How can one protein surface complement a site where acids, bases and oily side chains lie close together? Charges need partners to repay the loss of surrounding water, while hydrocarbon needs a matching shape. A GCN5-related N-acetyltransferase from Deinococcus poses this problem for a nanobody. All structures and binding outcomes here are computed, not measured.

The target: MKTKTAHLGDAQALYAVYRDSPDYFQMLGTEIPTAAEVELELGLALMDRRRHVELIEHGGQVVGVLDWKEAYPEPQDVTVNLLLLTPPQRGSGLGSRVMWDLESRLPTSTARLMASVLGENPAGARFWERLGYRFAVDARPVMTWYAKPLGTNGTSGPESGAPHGSAGERPVGVSPQALPLRVS

The starting nanobody: DVQLVESGGGLVQPGGSLRLSCAASGFFLFFPTVGWFRQAPGKEREFIGAILRRGSRPFYAVSVKGRFTISRDNSKNTLYLQMNSLRPEDTAVYYCAATDIPGALEPRFMEYWGQGTLVTVSS

This is the structural model for those sequences.
């Protein structure tokens, strides 16, 4: 397994992952985007230097996408926007390996990883919990957020934004894009 | 480059209706999450409703479901909020917002904001 940074030339490969994952878009309540729409969305994502779209490769094939954003929502956070595997790859432990690889690459200044779980999705919640994430916020009306503190002191960042007292709590928002990564 | 400008706010009696517009420039309607938020005096900015991904049906906060309707006109690059059966507690500055993160509904996750339009509902 390896990941590679996507470029605009990879839009067709990303589209194929989405086309093969209709269940994810059903959870969002939306249609699968067209190839042209995927290219536009990828172009928008690449305009933000904090946003990273990576293709997940296994056995020489693109089998998923890892979409994550550094310094978001807070400067010491990393948010996993989407970890999506094609159906044959789910339940194989691949999602866990992708997340362990991501964590190994993060700067030591990263204080918190975040991901969201769409609606009623106990398998997705179990996946994140198994990786050390804990329920953080009931972000009505759509989803729940899970958070994993990093480093030796998950509360070390309380005064990093000292004029902003609520930043130490790190409340999480709602996002339907955090889907079960290995739900069978 | 994205700029958002709300319009259509004003004074209205309880039970009345208003239609807000969010005129956008650039790639606004290509963003996965576009929606409406409001901030009443002395309160935090709150979610009203959004389109969670391009092409999806709008999703609404419980407090406005059934009374408010979001629609869009791609030819005018404009997002609308139709507000019916208005109540005094709907008095707020209304904002449109967008982010490239699908389904991010909390205000802190929004990356582009308009300047807001004031809606006053008073008897």
């Amino acid at each position: 397994m390896k990941t590679k940074t996507a470029h605009l030339g990879d839009a067709q490969a990303l589209y194929a992952v989405y086309r093969d994952s209709p269940d994810y878009f059903q959870m969002l309540g939306t249609e699968i985007p067209t190839a042209a729409e995927v290219e536009l969305e990828l172009g928008l994502a690449l305009m933000d230097r904090r946003r990273h779209v990576e293709l997940i490769e296994h056995g020489g094939q693109v089998v998923g996408v890892l979409d994550w954003k550094e310094a978001y929502p807070e400067p010491q956070d990393v948010t996993v926007n989407l970890l999506l595997l094609t159906p044959p790859q789910r339940g194989s432990g691949l999602g866990s390996r992708v997340m362990w690889d991501l964590e190994s690459r993060l700067p030591t200044s990263t204080a918190r990883l975040m991901a969201s779980v769409l609606g009623e999705n106990p398998a997705g919640a179990r996946f994140w919990e198994r990786l050390g994430y804990r329920f953080a916020v009931d972000a009505r009306p759509v989803m729940t957020w899970y958070a994993k503190p990093l480093g030796t002191n998950g509360t070390s960042g309380p005064e990093s934004g000292a004029p902003h007292g609520s930043a130490g709590e790190r409340p999480v928002g709602v996002s339907p894009q955090a889907l079960p990564l290995r739900v069978s | 480059d994205v700029q958002l400008v709300e319009s259509g706010g004003g004074l209205v009696q309880p039970g009345g209706s208003l239609r807000l517009s969010c005129a956008a420039s650039g790639f606004f309607l290509f963003f996965p999450t576009v929606g409406w938020f409001r901030q009443a005096p002395g309160k935090e900015r709150e979610f009203i409703g959004a389109i969670l991904r391009r092409g999806s049906r709008p999703f609404y906060a419980v407090s406005v479901k059934g009374r408010f309707t979001i629609s869009r006109d791609n030819s005018k690059n404009t997002l609308y909020l139709q507000m019916n059966s208005l109540r005094p507690e709907d008095t707020a500055v209304y904002y449109c917002a967008a982010t490239d993160i699908p389904g991010a509904l909390e205000p802190r996750f929004m990356e582009y904001w308009g300047q807001g339009t004031l809606v006053t509902v008073s008897s």

Numbering runs sequentially along each chain, without an antibody scheme. Each trial mutates the incumbent, the best binder so far.

Could R54Y with T99S cost the binder some of its grip? In CDR2, R54 forms a salt bridge with target E37; in CDR3, T99 grazes target Y72.

Prediction: Yes, the grip loosens, and the starting design stays. In a shifted pose, Y54 hydrogen-bonds to target T30 and E41 and rests against P33, while S99 hydrogen-bonds to target Y72. These bonds may not repay the lost charge pair, though either mutation could be responsible.

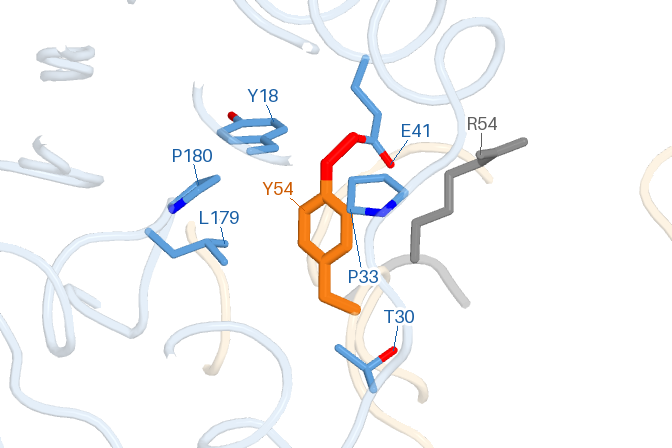
R54Y near target T30, P33 and E41, with the old binder laid onto the new pose, the old side chain gray, the new one orange and target residues blue. These views use one predicted model apiece and draw its polar contacts as dashes; the discussion ignores those that don't recur across predictions.

Does L52I with E111Y raise, lower or preserve binding? L52 in CDR2 has no steady partner, while E111 in CDR3 forms salt bridges with target R50 and K69, touches Y72 and lies near the like-charged D48.

Prediction: It lowers binding sharply, and the pair is dropped. No reliable pose emerges, so contacts cannot explain the result, though removing an acid from between two bases is a plausible cause.

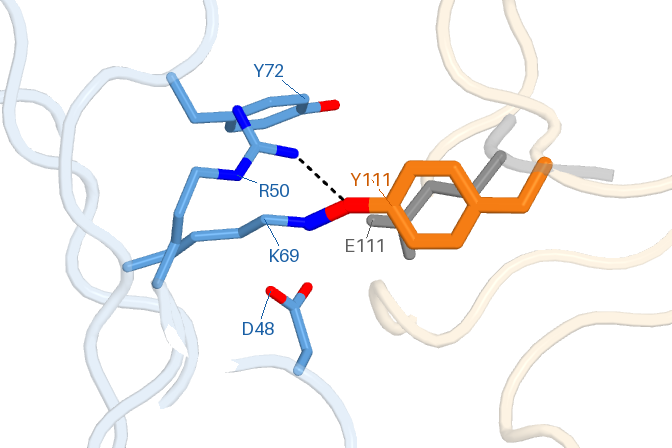
E111Y with target D48, R50, K69 and Y72.

Weaker or stronger: the binder with P102I? This CDR3 proline rests against target Q177.

Prediction: Stronger, and this becomes the incumbent. The pose adjusts, I102 lies against target N81 and makes a backbone hydrogen bond to it, and binder F30 reaches target L44. Replacing proline frees a backbone NH and relaxes the loop's geometry, which may allow the closer fit.

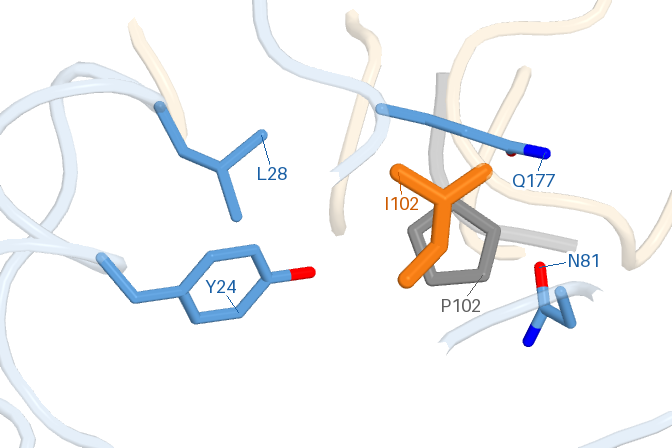
P102I among target Y24, L28, N81 and Q177.

Could E111G loosen the binder's hold? The glutamate still bridges to target R50 and K69 and leans on Y72.

Prediction: Yes, severely, so E111 stays. Glycine makes no steady contact, the binder shifts, and its I102 loses packing against target N81. The missing salt bridges are the likely cause, although extra loop flexibility could contribute.

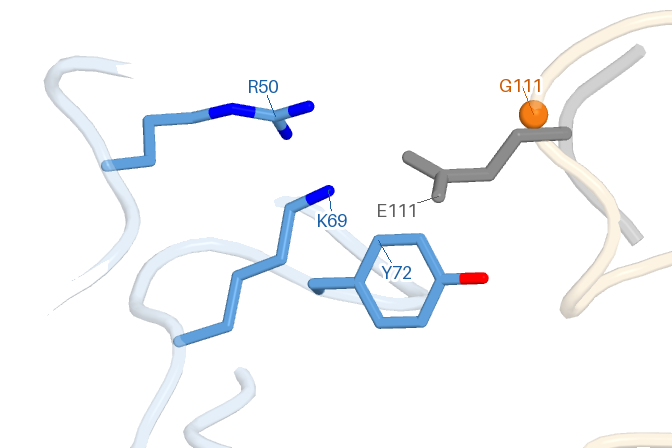
E111G with target R50, K69 and Y72.

Does R57Q raise, lower or preserve binding? R57 in CDR2 lies against target G29, and their backbones share a hydrogen bond.

Prediction: It roughly preserves binding, and the incumbent stands. Q57 only brushes target S184 in an altered pose, while binder I102 and F109 gain packing. Either the contact with target G29 matters little or these gains offset its loss.

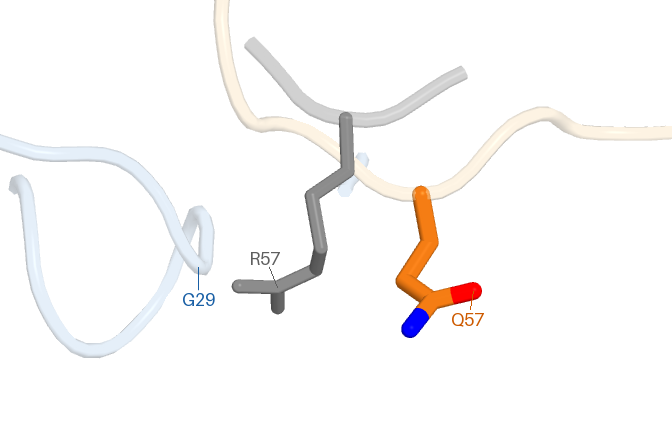
R57Q beside target G29.

Weaker or stronger: the binder with E111A? The CDR3 side chain being replaced again engages target R50, K69 and Y72.

Prediction: Much weaker, and the mutation is discarded. A111 finds no lasting partner and the pose moves. Alanine lacks glycine's unusual flexibility, so their shared setback points to the loss of glutamate's charge and reach.

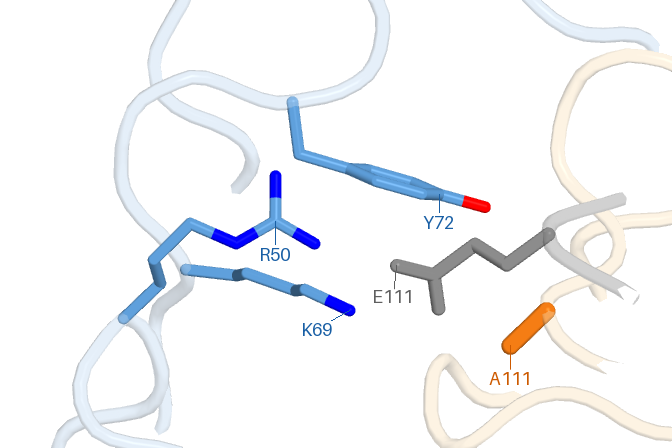
E111A with target R50, K69 and Y72.

Could I102E cost the binder some grip? This CDR3 isoleucine meets target N81 through both packing and a backbone hydrogen bond.

Prediction: Yes, the grip loosens, and I102 is kept. In a shifted pose, E102 retains the hydrogen bond but loses the packing. A free backbone NH thus seems insufficient, and the position appears to prefer a hydrophobic side chain to a charge.

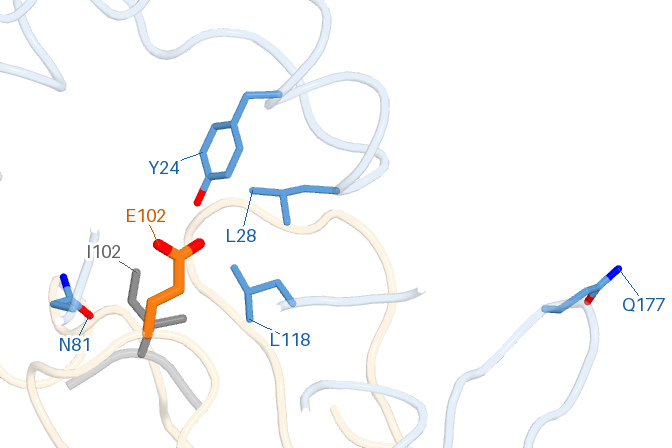
I102E among target Y24, L28, N81 and L118.

Does G103N with L105I raise, lower or preserve binding? Both sit in CDR3, where G103 skims target M143 and W145, and L105 contacts target V142.

Prediction: It lowers binding, so neither is retained. N103 presses against target M143, and I105 still meets V142. Asparagine may crowd a turn suited to glycine, but its effect cannot be separated from that of the reshaped side chain at 105.

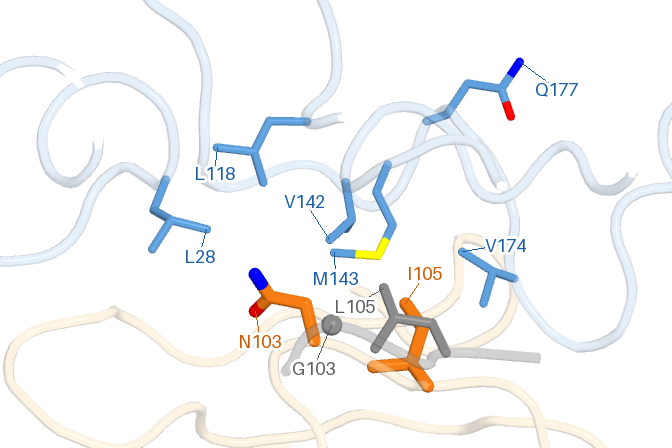
G103N and L105I near target L28, L118, V142 and M143.

Weaker or stronger: the binder with L52I and L105V? L52 in CDR2 lacks a steady contact, while L105 in CDR3 touches target V142.

Prediction: Stronger, and both join P102I in the incumbent. Binder I52, V105 and framework F47 now all gather on target V142, suggesting a better fitted hydrophobic cluster. Neither mutation earns the credit alone, but the result makes E111Y the likelier culprit in the earlier pairing with L52I.

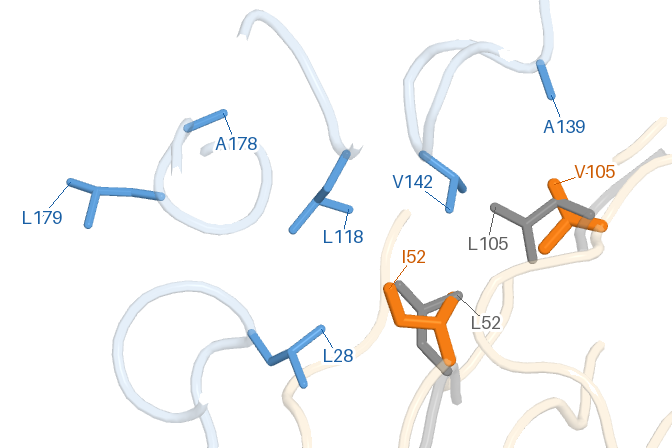
L52I and L105V near target L28, L118, A139 and V142.

Could F109Q weaken the binder's hold? F109 in CDR3 lays its ring against target Y72, P73 and W145 and makes a backbone hydrogen bond to Y72.

Prediction: No, the hold tightens, and F109Q is carried forward. Glutamine keeps the hydrogen bond and the packing against target P73 and W145, while binder F59 gains contact with target P141. A polar side chain may sit more comfortably here, though the contacts do not clearly explain the gain.

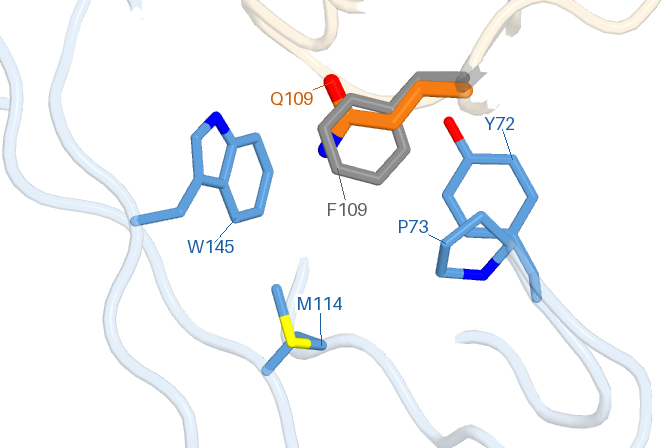
F109Q beside target Y72, P73, M114 and W145.

Does R57K raise, lower or preserve binding? In the incumbent, this CDR2 arginine has only glancing contact with target G29 and V183.

Prediction: It leaves binding about the same, and R57 stays. Lysine also just grazes target G29. Together with the glutamine result, this suggests a peripheral side chain whose charge contributes little.

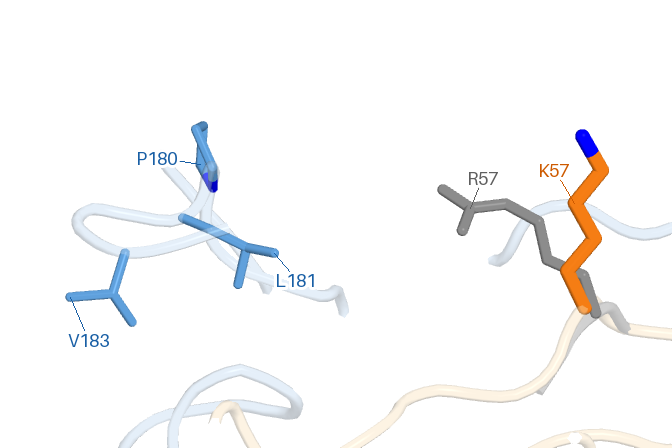
R57K near target P180, L181 and V183.

Weaker or stronger: the binder with F30L? F30 in CDR1 sits against L44 on a target helix.

Prediction: Neither, so the incumbent remains. Leucine covers the same target residue, which implies that hydrophobic bulk is enough here without an aromatic ring.

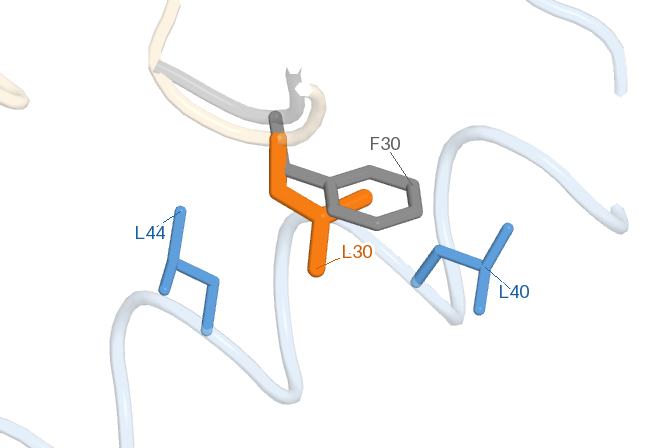
F30L beside target L40 and L44.

Could F59M with G103S cost the binder some grip? F59 in CDR2 covers target P141 and V142, while G103 in CDR3 lightly touches target V142, M143 and W145.

Prediction: Yes, the grip slackens, and both are set aside. M59 keeps target V142 but loses P141; S103 meets target M143, while binder A104 loses its packing against target W145. Either mutation could be at fault, though both trials that give position 103 a side chain fare worse.

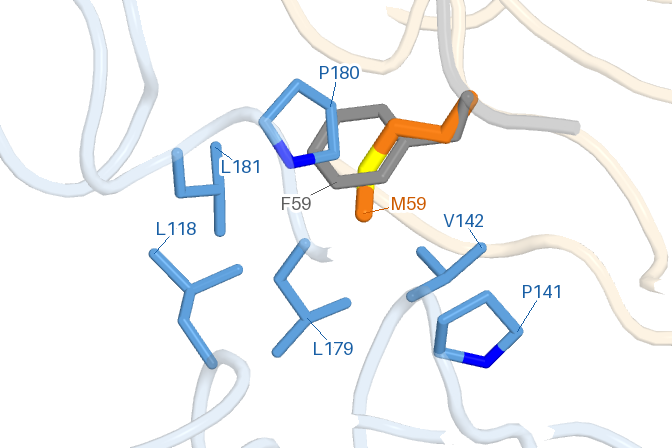
F59M near target L118, P141 and V142.

Does R53K raise, lower or preserve binding? R53 in CDR2 lies along target L28 and forms a salt bridge with E41.

Prediction: It essentially preserves binding, leaving the incumbent in place. Lysine reproduces both contacts, so a positive charge on a long hydrocarbon stem appears to be what counts.

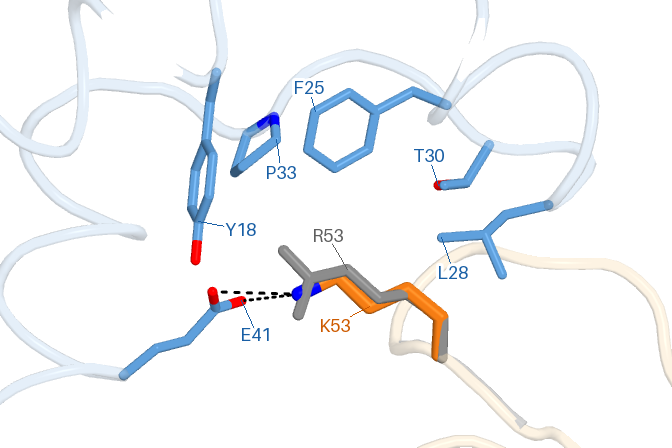
R53K among target F25, L28, T30 and E41.

Weaker or stronger: the binder with I52R? This CDR2 isoleucine belongs to the cluster around target V142.

Prediction: Far weaker, and I52 stays. Arginine turns to target L28, touching it and hydrogen-bonding to its backbone. As the pose shifts, binder F47, R53 and F59 lose their packing against target V142, L28 and P141, respectively. The long, charged side chain probably disrupts more than its new bond can repay.

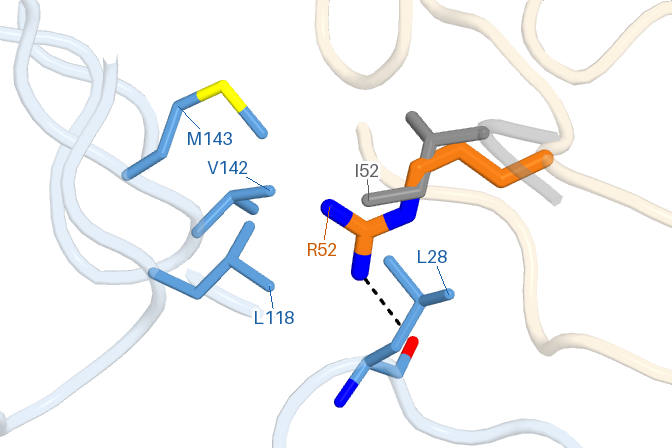
I52R among target L28, L118, V142 and M143.

The best design overall carries L52I, P102I, L105V and F109Q, and is predicted to bind far better than the start.

Its sequence: DVQLVESGGGLVQPGGSLRLSCAASGFFLFFPTVGWFRQAPGKEREFIGAIIRRGSRPFYAVSVKGRFTISRDNSKNTLYLQMNSLRPEDTAVYYCAATDIIGAVEPRQMEYWGQGTLVTVSS

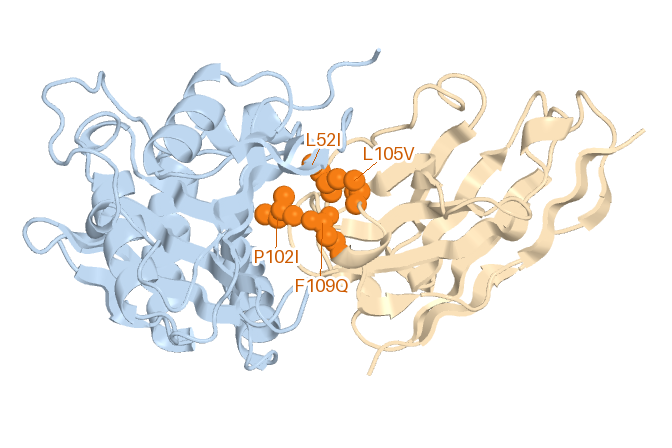
The whole final complex, with the target pale blue, the binder pale orange and side chains that differ from the start as orange spheres.

What, then, does this target want from a binder? The predictions favor matched charges, most clearly glutamate at binder position 111 facing target R50 and K69. Binder D100 likewise pairs with target R51 and K69, although no trial tests it. Opposite target E41, either arginine or lysine serves at 53, and R54 is probably worth keeping for target E37.

The predictions also favor a compact hydrophobic cluster of binder F47, I52, F59 and V105 around target V142, isoleucine at 102 against target N81, and phenylalanine or leucine at 30 against target L44. Glutamine is preferred to phenylalanine at 109, while position 57 tolerates both glutamine and lysine. They argue against removing the acid at 111, placing arginine at 52 or glutamate at 102, and, less certainly, enlarging G103.